The starting design was a 116-residue nanobody (VHH), modelled against a largely helical surface of a bacterial Sel1 repeat family protein.

Target sequence, possibly one domain of the protein: MYALGTWYFHGEYFKKDIKKGFVLMLEAADLNFSDACFDVAVAYEKGRGVKKNVNKAFEYYFRALILEDKQAIFEVGRCYFYGIGIPKNKKMADVIITIARNQYGLE

Starting nanobody: EVQLVESGGGLVQAGGSLRLFCAASGFTLSNGVSAWLRQAPGKRREWVALIFGDNSPSYADSVKDRFTISRDNAKNTVSLQMNSLKPEDTAIYFCARLAEEPLLLWGQGTQVTVSS

The two are predicted to dock like this:
Amino acid sequence: MYALGTWYFHGEYFKKDIKKGFVLMLEAADLNFSDACFDVAVAYEKGRGVKKNVNKAFEYYFRALILEDKQAIFEVGRCYFYGIGIPKNKKMADVIITIARNQYGLE
Amino acid sequence: EVQLVESGGGLVQAGGSLRLFCAASGFTLSNGVSAWLRQAPGKRREWVALIFGDNSPSYADSVKDRFTISRDNAKNTVSLQMNSLKPEDTAIYFCARLAEEPLLLWGQGTQVTVSS
Repeated sequence: MYALGTWYFHGEYFKKDIKKGFVLMLEAADLNFSDACFDVAVAYEKGRGVKKNVNKAFEYYFRALILEDKQAIFEVGRCYFYGIGIPKNKKMADVIITIARNQYGLE
Repeated sequence: EVQLVESGGGLVQAGGSLRLFCAASGFTLSNGVSAWLRQAPGKRREWVALIFGDNSPSYADSVKDRFTISRDNAKNTVSLQMNSLKPEDTAIYFCARLAEEPLLLWGQGTQVTVSS
């Protein structure tokens, strides 16, 4: 489901179909795959295969984070810094981003 | 140090209700994003509900309209009111949130068992 969604989204084995790719990734996210939650969040933020929705973007980044996708840590911090789908909170953003760099080796 | 402690779990018949509580110590829950998750035997951990710092909630489709997440800043708790319980709601329920150390703070979990 998730792998098939990424293949449609990126055109890896089938004709590229961004909307179908998003639907499959959303189904995988509903099954609590953290990687799918992350990719759904990116899709909502960018408006790829779905109408842009920054509130949903933050929600899915946070869901990926609590499902232990370490890549989502930086994105949650960025959302707090710029107020993407959540009110700005620079103090929280600085804490999150510092931890992402120091404990997980993320940019 | 900092910790989250879940309580309120138990055995209940289908159609019944339970209220779970997540109490924070060593830090304040206000302004943070808090979550409830659950894990049934042989299943992956699943997201149940979120509550944002402005008290707006979000729910998994499987629990929408049956569960209500809320925060009590005076008691430094987040709670999950679970109505119309079904056997498939049987799981260990955990609360989680962002903290400074560790970044993701988890409770020990509280068992909810829904009999048919």

All structures, and all gains or losses in binding, were computed rather than measured. Residues are numbered sequentially along each chain, not by an antibody scheme.

The binder's Val33 in CDR1 and Leu50 and Phe52 in CDR2 gathered around target Phe58, Glu59 and Phe62, and its Ser58 formed a hydrogen bond with that glutamate. In CDR3, Leu98, Leu103 and Leu104 covered a hydrophobic stretch including target Leu65, Ile66, Ile73 and Ile99. The framework also took part: Trp47 made a backbone hydrogen bond with target Asn32, and Arg45 formed a salt bridge with target Glu68.

## Candidate 1: S58D

Aspartate replaced the binder's Ser58, the hydrogen-bond partner of target Glu59. The change was predicted to diminish binding greatly, and the starting design remained the running best. No reliable pose emerged, but the likely cause was the exchange of a hydrogen-bond donor for a negative charge beside another negative charge.

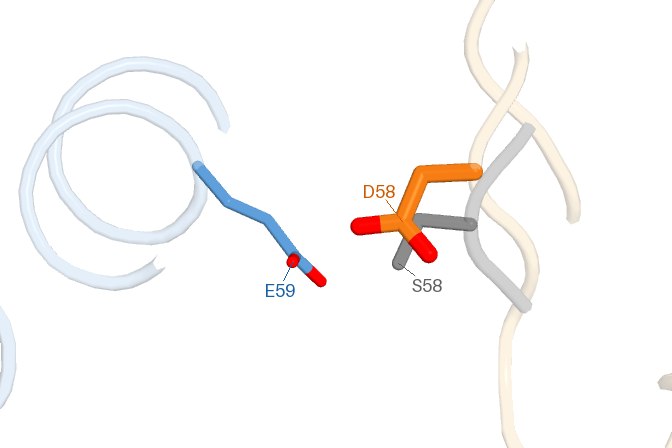
The S58D site with target Glu59, showing the old side chain in gray, the new one in orange and the target residue in blue. Throughout, dashed lines are the polar contacts of just the one model drawn; the text counts only contacts that most of the models share.

## Candidate 2: G53D

Gly53 in CDR2, which had no consistent contact with the target, became aspartate. Predicted affinity rose, and this candidate became the running best. Asp53 made no consistent contact either, so the contacts did not explain the gain. One possibility is that replacing a flexible glycine steadied the loop.

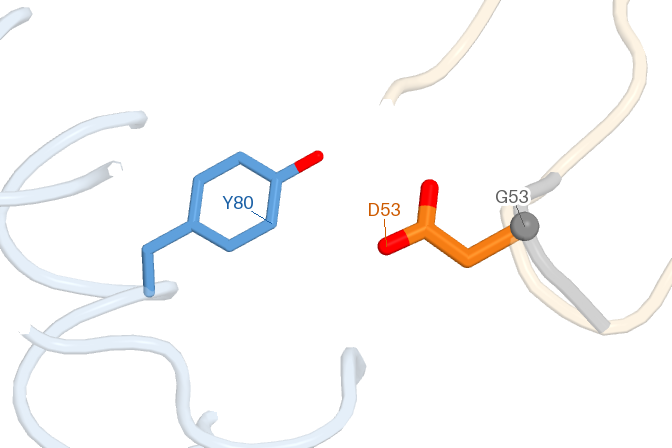
The G53D site with target Tyr80.

## Candidate 3: S34A, S58E, L103F

Three binder positions changed together. Ser34 had no lasting target contact, Ser58 bonded to target Glu59, and Leu103 rested against target Ile73 and Ile99. The result was expected to be a much weaker binder and was dropped. It could not be placed with confidence. Repulsion between the new Glu58 and target Glu59 was plausible, although this candidate could not separate the three changes.

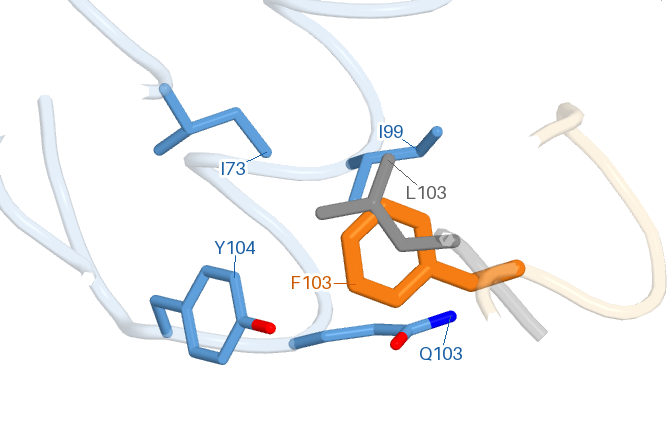
The L103F site with target Ile73, Ile99, Gln103 and Tyr104.

## Candidate 4: A99D

Aspartate replaced Ala99, a CDR3 residue with no regular partner on the target. This was predicted to impair binding, so the running best stayed as it was. Asp99 only grazed target Ile99. A charge near a hydrophobic surface can lose water without gaining a partner, which may have been the cost here.

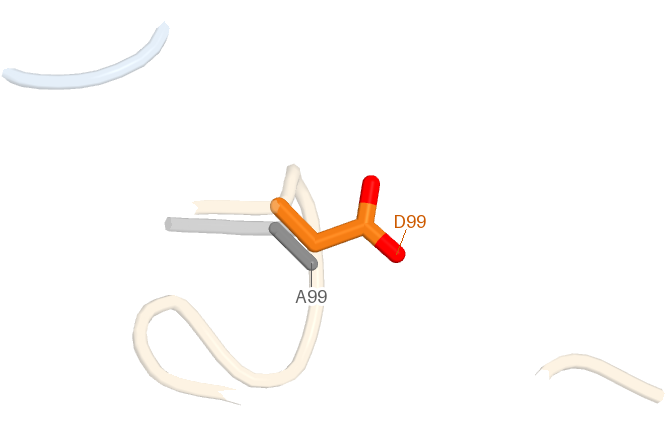
The A99D site, with no target residue near enough to be drawn.

## Candidate 5: L103F

The binder's Leu103, lying against target Ile73 and Ile99, became phenylalanine with no other change. Predicted affinity fell, and the candidate was set aside. The ring kept both contacts and added target Leu65 and Ile96, while binder Trp106 reached target Ile66. These wider contacts did not explain the loss, though the larger ring may have fitted this loop awkwardly.

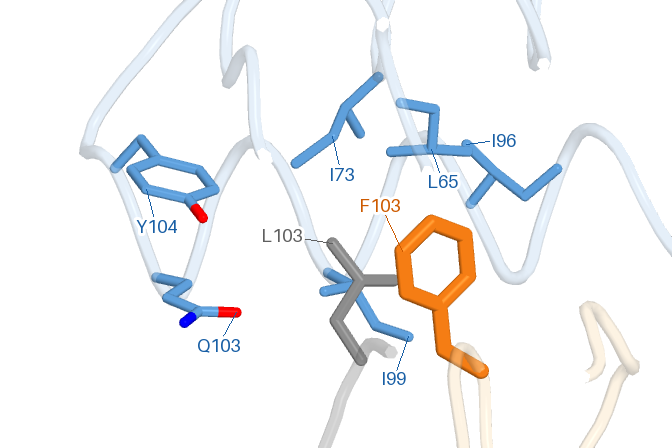
The L103F site with nearby target residues, including Leu65, Ile73, Ile96 and Ile99.

## Candidate 6: S58E

The only change was glutamate in place of binder Ser58, whose hydroxyl bonded to target Glu59. It was predicted to impair binding severely and was not kept. No dependable pose was found. As with aspartate, a lost hydrogen bond and like-charge repulsion were the likely causes, and this change could have been enough to account for candidate 3.

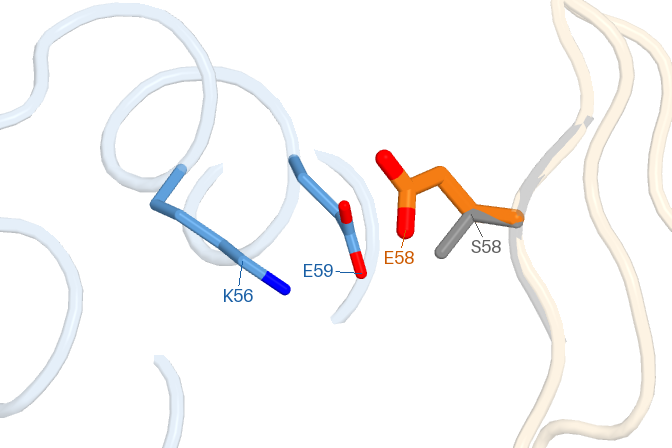
S58E laid onto the earlier design's pose, with target Lys56 and Glu59.

## Candidate 7: A99D, P102S, L103F

All three changes fell in CDR3, where Ala99 and Pro102 had no stable target contacts and Leu103 touched target Ile73 and Ile99. Together they were predicted to boost binding, and they joined G53D in the running best.

Phe103 lay against target Leu65, Ile73, Ile96 and Ile99, Asp99 brushed target Met92 and Val95, and Ser102 had no consistent partner. Binder Glu100 left target Val95 for Met92 and a hydrogen bond with Asn89, while binder Ala35 met target Phe62.

A99D and L103F had each been unfavorable alone, so single changes were a poor guide to the combination. Removing the proline may have let the loop settle differently, but P102S was never tried alone, and the gain belonged to the set.

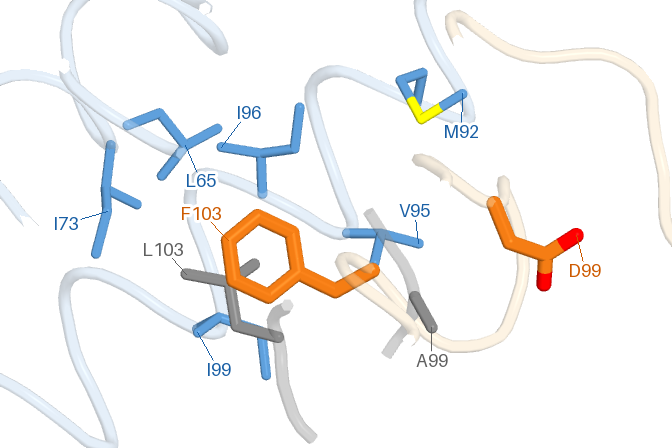
L103F and A99D, with the old binder laid onto the new pose, beside target Leu65, Ile73, Met92, Val95, Ile96 and Ile99.

## Candidate 8: V33S, F52Y, S58A

Before these changes, binder Val33 touched target Phe58 and Phe62, binder Phe52 touched target Phe58 and Glu59, and binder Ser58 bonded to that glutamate. Predicted affinity fell sharply, and none of the changes was kept.

Ser33 held on to target Phe62 and hydrogen-bonded to Tyr80, but lost Phe58. Tyr52 lay against target Phe58 and Ile86, and Ala58 touched target Glu59 without bonding to it. A looser hold on the glutamate probably contributed, though no single change could be blamed.

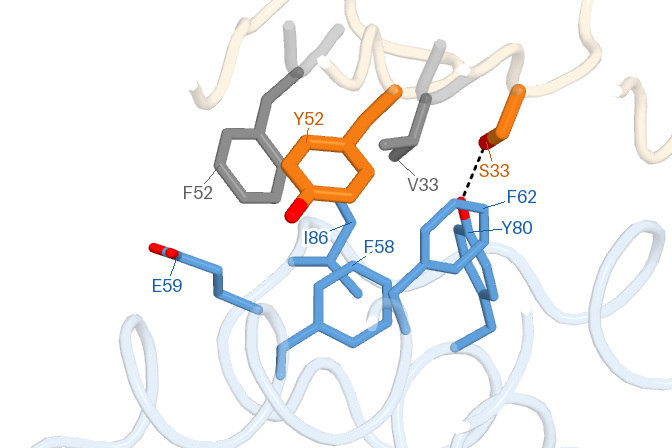
F52Y and V33S with target Phe58, Glu59, Phe62, Tyr80 and Ile86.

## Candidate 9: V33S, E101D, L104N

In the running best, Val33 sat against target Phe58 and Phe62, Glu101 formed a salt bridge with target Lys91, and Leu104 lightly touched target Leu65 and Ile66. Changing all three was predicted to diminish binding greatly, and the candidate was discarded. Its pose was uncertain. It may have suffered from two polar groups facing hydrophobic surfaces, or from a shorter acid reaching for the lysine.

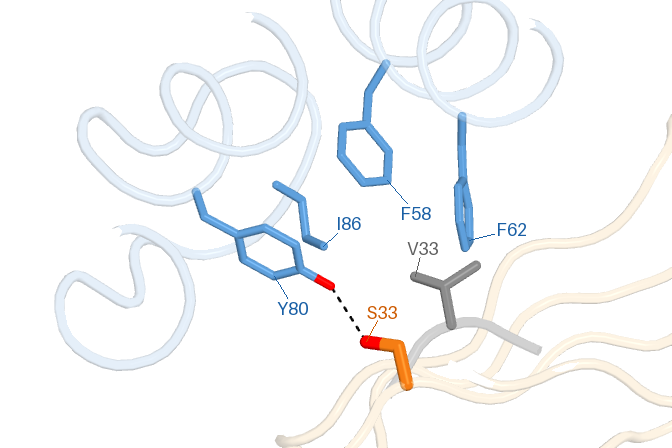
The V33S site with target Phe58, Phe62, Tyr80 and Ile86.

## Candidate 10: S58E

Glutamate again replaced binder Ser58, still bonded to target Glu59, this time alongside the revised CDR3. The candidate was expected to be a far weaker binder, so serine stayed. Once more there was no trustworthy pose, suggesting that the CDR3 changes could not offset two acids placed together.

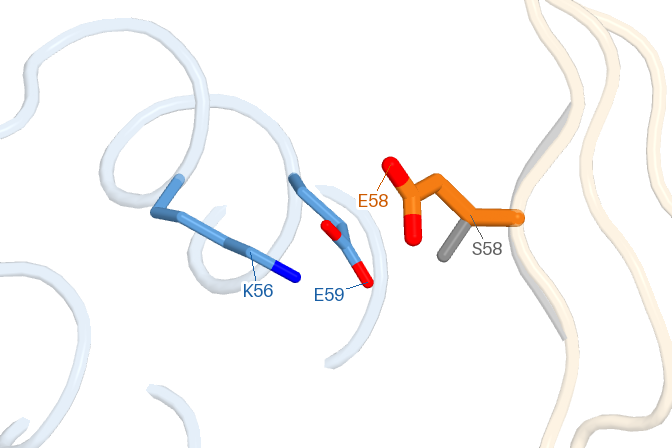
The S58E site with target Lys56 and Glu59.

## Candidate 11: F52N

Asparagine replaced the binder's Phe52, whose ring leaned on target Phe58 and Glu59. Predicted affinity fell steeply, leaving the running best unchanged. Asn52 made only glancing contact with target Glu59, and binder Leu98 lost its contact with target Tyr80. A small polar amide probably could not replace the ring's broad nonpolar surface.

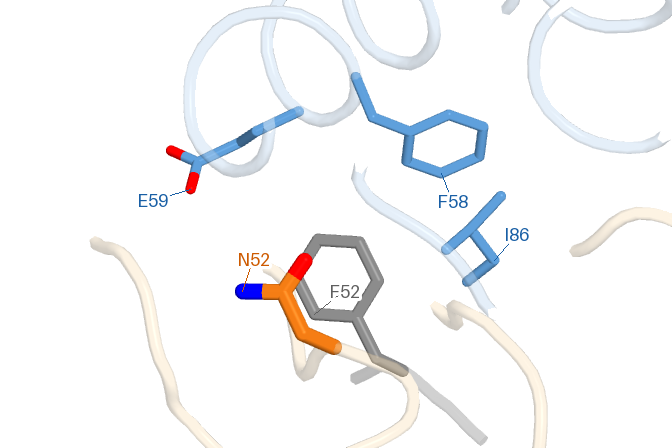
The F52N site with target Phe58, Glu59 and Ile86.

## Candidate 12: G32L, L50K, F52K

Leucine replaced binder Gly32, which had no regular target contact. Lysines replaced Leu50, which touched target Glu59, Phe62 and Arg63, and Phe52, which touched target Phe58 and Glu59. The set was predicted to impair binding severely and was dropped.

No reliable pose emerged. Lysine might seem a natural partner for target Glu59, but the old side chains also covered aromatic rings. Losing that packing and bringing a positive charge near target Arg63 may have outweighed any attraction.

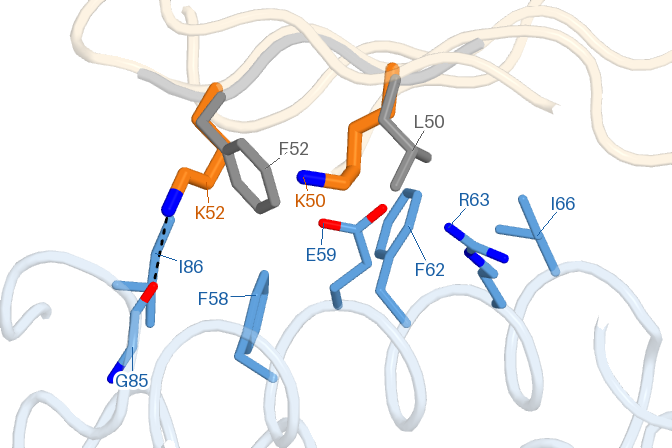
F52K and L50K with nearby target residues, including Phe58, Glu59, Phe62 and Arg63.

## Candidate 13: V33A, S58F, E100Q

These changes involved all three binder loops. Val33 had contacted target Phe58 and Phe62, Ser58 had bonded to target Glu59, and Glu100 had bonded to target Asn89 while touching Lys91 and Met92. A much weaker binder was expected, and the running best stood. The pose could not be settled. Phenylalanine at binder position 58 was a reasonable suspect, since it added bulk and removed the hydroxyl, but its effect was not isolated.

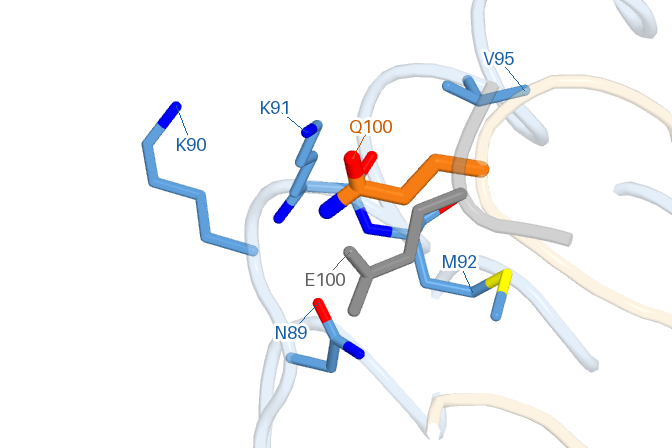
E100Q laid onto the earlier design's pose, with target Asn89, Lys90, Lys91, Met92 and Val95.

## Candidate 14: F52Y, L98Y, E100P

The binder's Phe52 had rested on target Phe58 and Glu59, and its Leu98 on target Phe62, Tyr80 and Met92. Its Glu100 had engaged target Asn89, Lys91 and Met92. The three replacements were predicted to diminish binding greatly and were not carried forward.

Tyr52 touched target Phe58 and Ile86, Tyr98 touched target Met92 and Ile96, and Pro100 touched target Val95, with no bond to Asn89. Binder positions 35 and 98 both lost target Phe62. Any of these losses could have contributed.

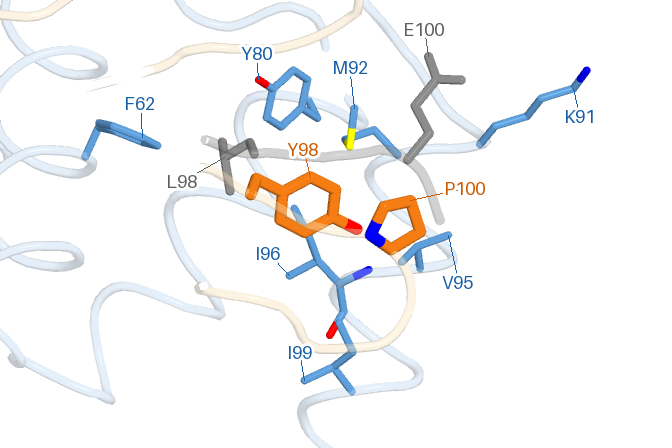
L98Y and E100P with nearby target residues, including Phe62, Tyr80, Met92, Val95 and Ile96.

## Candidate 15: A35F

The binder's Ala35, whose methyl group met target Phe62, became phenylalanine. Predicted affinity fell a long way, and alanine was retained. The complex could not be modelled confidently. Most likely, a space that suited a methyl group had no room for a ring.

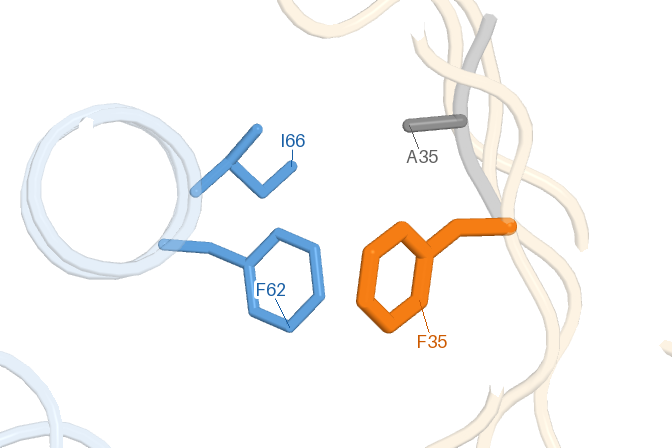
The A35F site with target Phe62 and Ile66.

## Candidate 16: V33A

Alanine replaced the binder's Val33, which lay against target Phe58 and Phe62. The change was predicted to improve binding and entered the running best.

Ala33 kept both aromatic contacts and gained a backbone hydrogen bond with target Tyr80. Binder Asp53 now also touched that tyrosine and hydrogen-bonded to it. The smaller side chain apparently let both loops settle closer. V33A had also been part of candidate 13, a reminder that an unfavorable combination can hide a useful change.

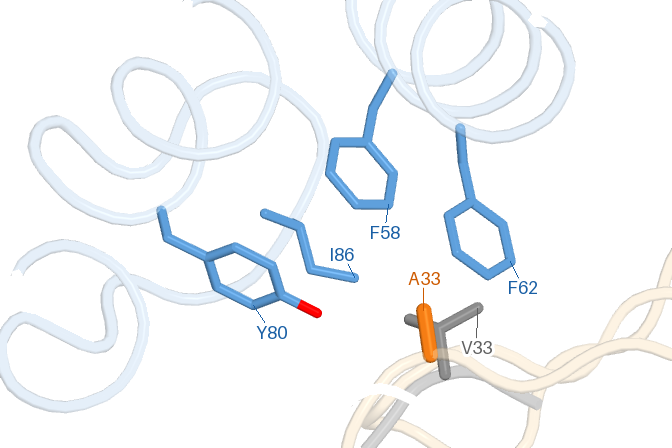
The V33A site with target Phe58, Phe62, Tyr80 and Ile86.

## Candidate 17: F52Y

This change added a hydroxyl to binder Phe52, then in contact with target Phe58, Glu59 and Ile86. The candidate was expected to be a far weaker binder and was set aside.

Tyr52 kept target Phe58 and Ile86 but lost Glu59. Binder Ala33 lost target Phe58 and its bond to Tyr80, and binder Leu50 lost target Arg63. Accommodating the hydroxyl seemed to disturb the neighboring contacts, consistent with the predicted losses in both earlier candidates carrying F52Y.

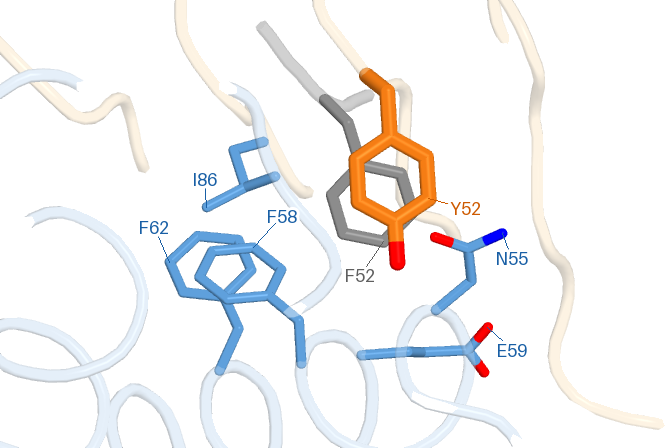
The F52Y site with target Asn55, Phe58, Glu59, Phe62 and Ile86.

## Candidate 18: D53Q

Glutamine replaced binder Asp53, which hydrogen-bonded to target Tyr80 and touched both it and Ile86. This was predicted to impair binding greatly, so aspartate stayed.

Gln53 only skimmed those residues. Binder Ala33 lost target Phe58 and its bond to Tyr80, and binder Ala35 lost target Phe62. In CDR3, Glu100 gained a salt bridge with target Lys91 and Phe103 regained target Leu65, but these did not compensate. The longer, neutral side chain probably disrupted the fit around the tyrosine.

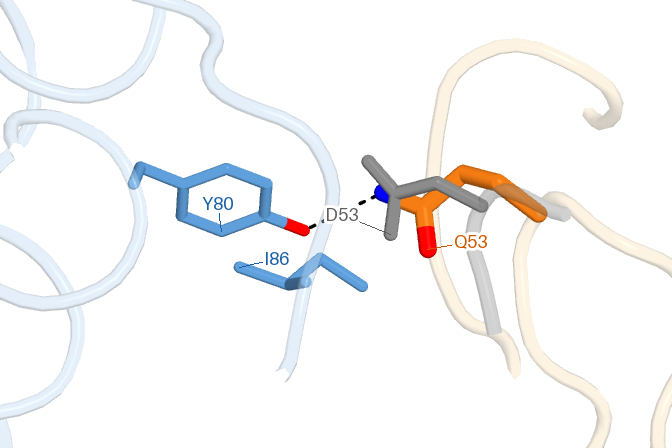
The D53Q site with target Tyr80 and Ile86.

## Candidate 19: D53Y

The binder's Asp53, bonded to target Tyr80 and resting beside Ile86, next became tyrosine. Predicted affinity fell sharply, and the change was not kept. Tyr53 lay against target Ile86 and Pro87 instead of Tyr80. Binder Ala33 again lost target Phe58 and its bond to Tyr80, and binder Leu98 lost target Met92. As with glutamine, the site seemed to favor a short hydrogen-bond acceptor.

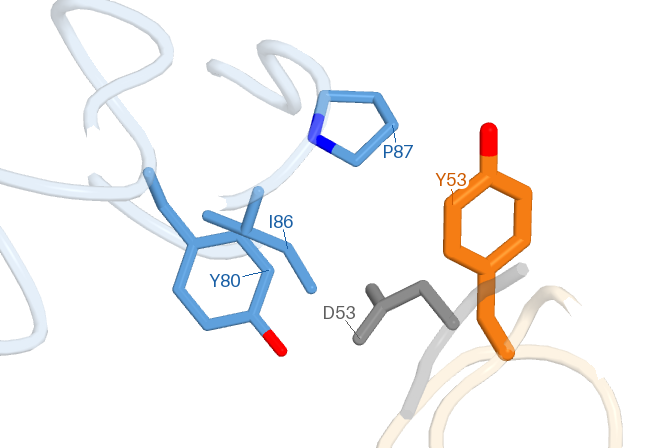
The D53Y site with target Tyr80, Ile86 and Pro87.

## The final design

Candidate 16 was the overall best, carrying V33A, G53D, A99D, P102S and L103F. It was expected to be a much stronger binder than the starting design, although its interface was modelled with only moderate confidence.

Final nanobody: EVQLVESGGGLVQAGGSLRLFCAASGFTLSNGASAWLRQAPGKRREWVALIFDDNSPSYADSVKDRFTISRDNAKNTVSLQMNSLKPEDTAIYFCARLDEESFLLWGQGTQVTVSS

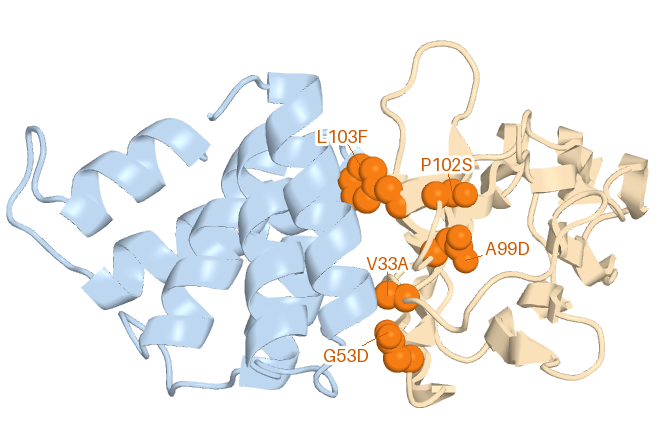
The whole final complex, with the target in pale blue, the binder in pale orange and the side chains that differ from the start as orange spheres.

## What the target wanted

The predictions favored closely fitted nonpolar side chains over target Phe58 and Phe62: alanine at binder positions 33 and 35, and phenylalanine at 52. Binder Leu50 and Leu98 completed this patch, though neither was changed alone. Beside it, short polar side chains were preferred, with binder Ser58 bonding to target Glu59, and binder Asp53 joining the Ala33 backbone in bonding to target Tyr80.

In CDR3, the predictions favored a hydrophobic residue at 103 against target Ile73, Ile96 and Ile99, with phenylalanine preferred only in company with Asp99 and Ser102. Binder Glu100 and Glu101 supplied polar links to target Asn89 and Lys91, although their separate contributions were untested.

On the binder, the predictions argued against an acid at 58, a bulky ring at 35, asparagine or even tyrosine at 52, and glutamine or tyrosine at 53. They favored preserving the close fit around target Phe58, Glu59, Phe62 and Tyr80 over simply adding contacts elsewhere.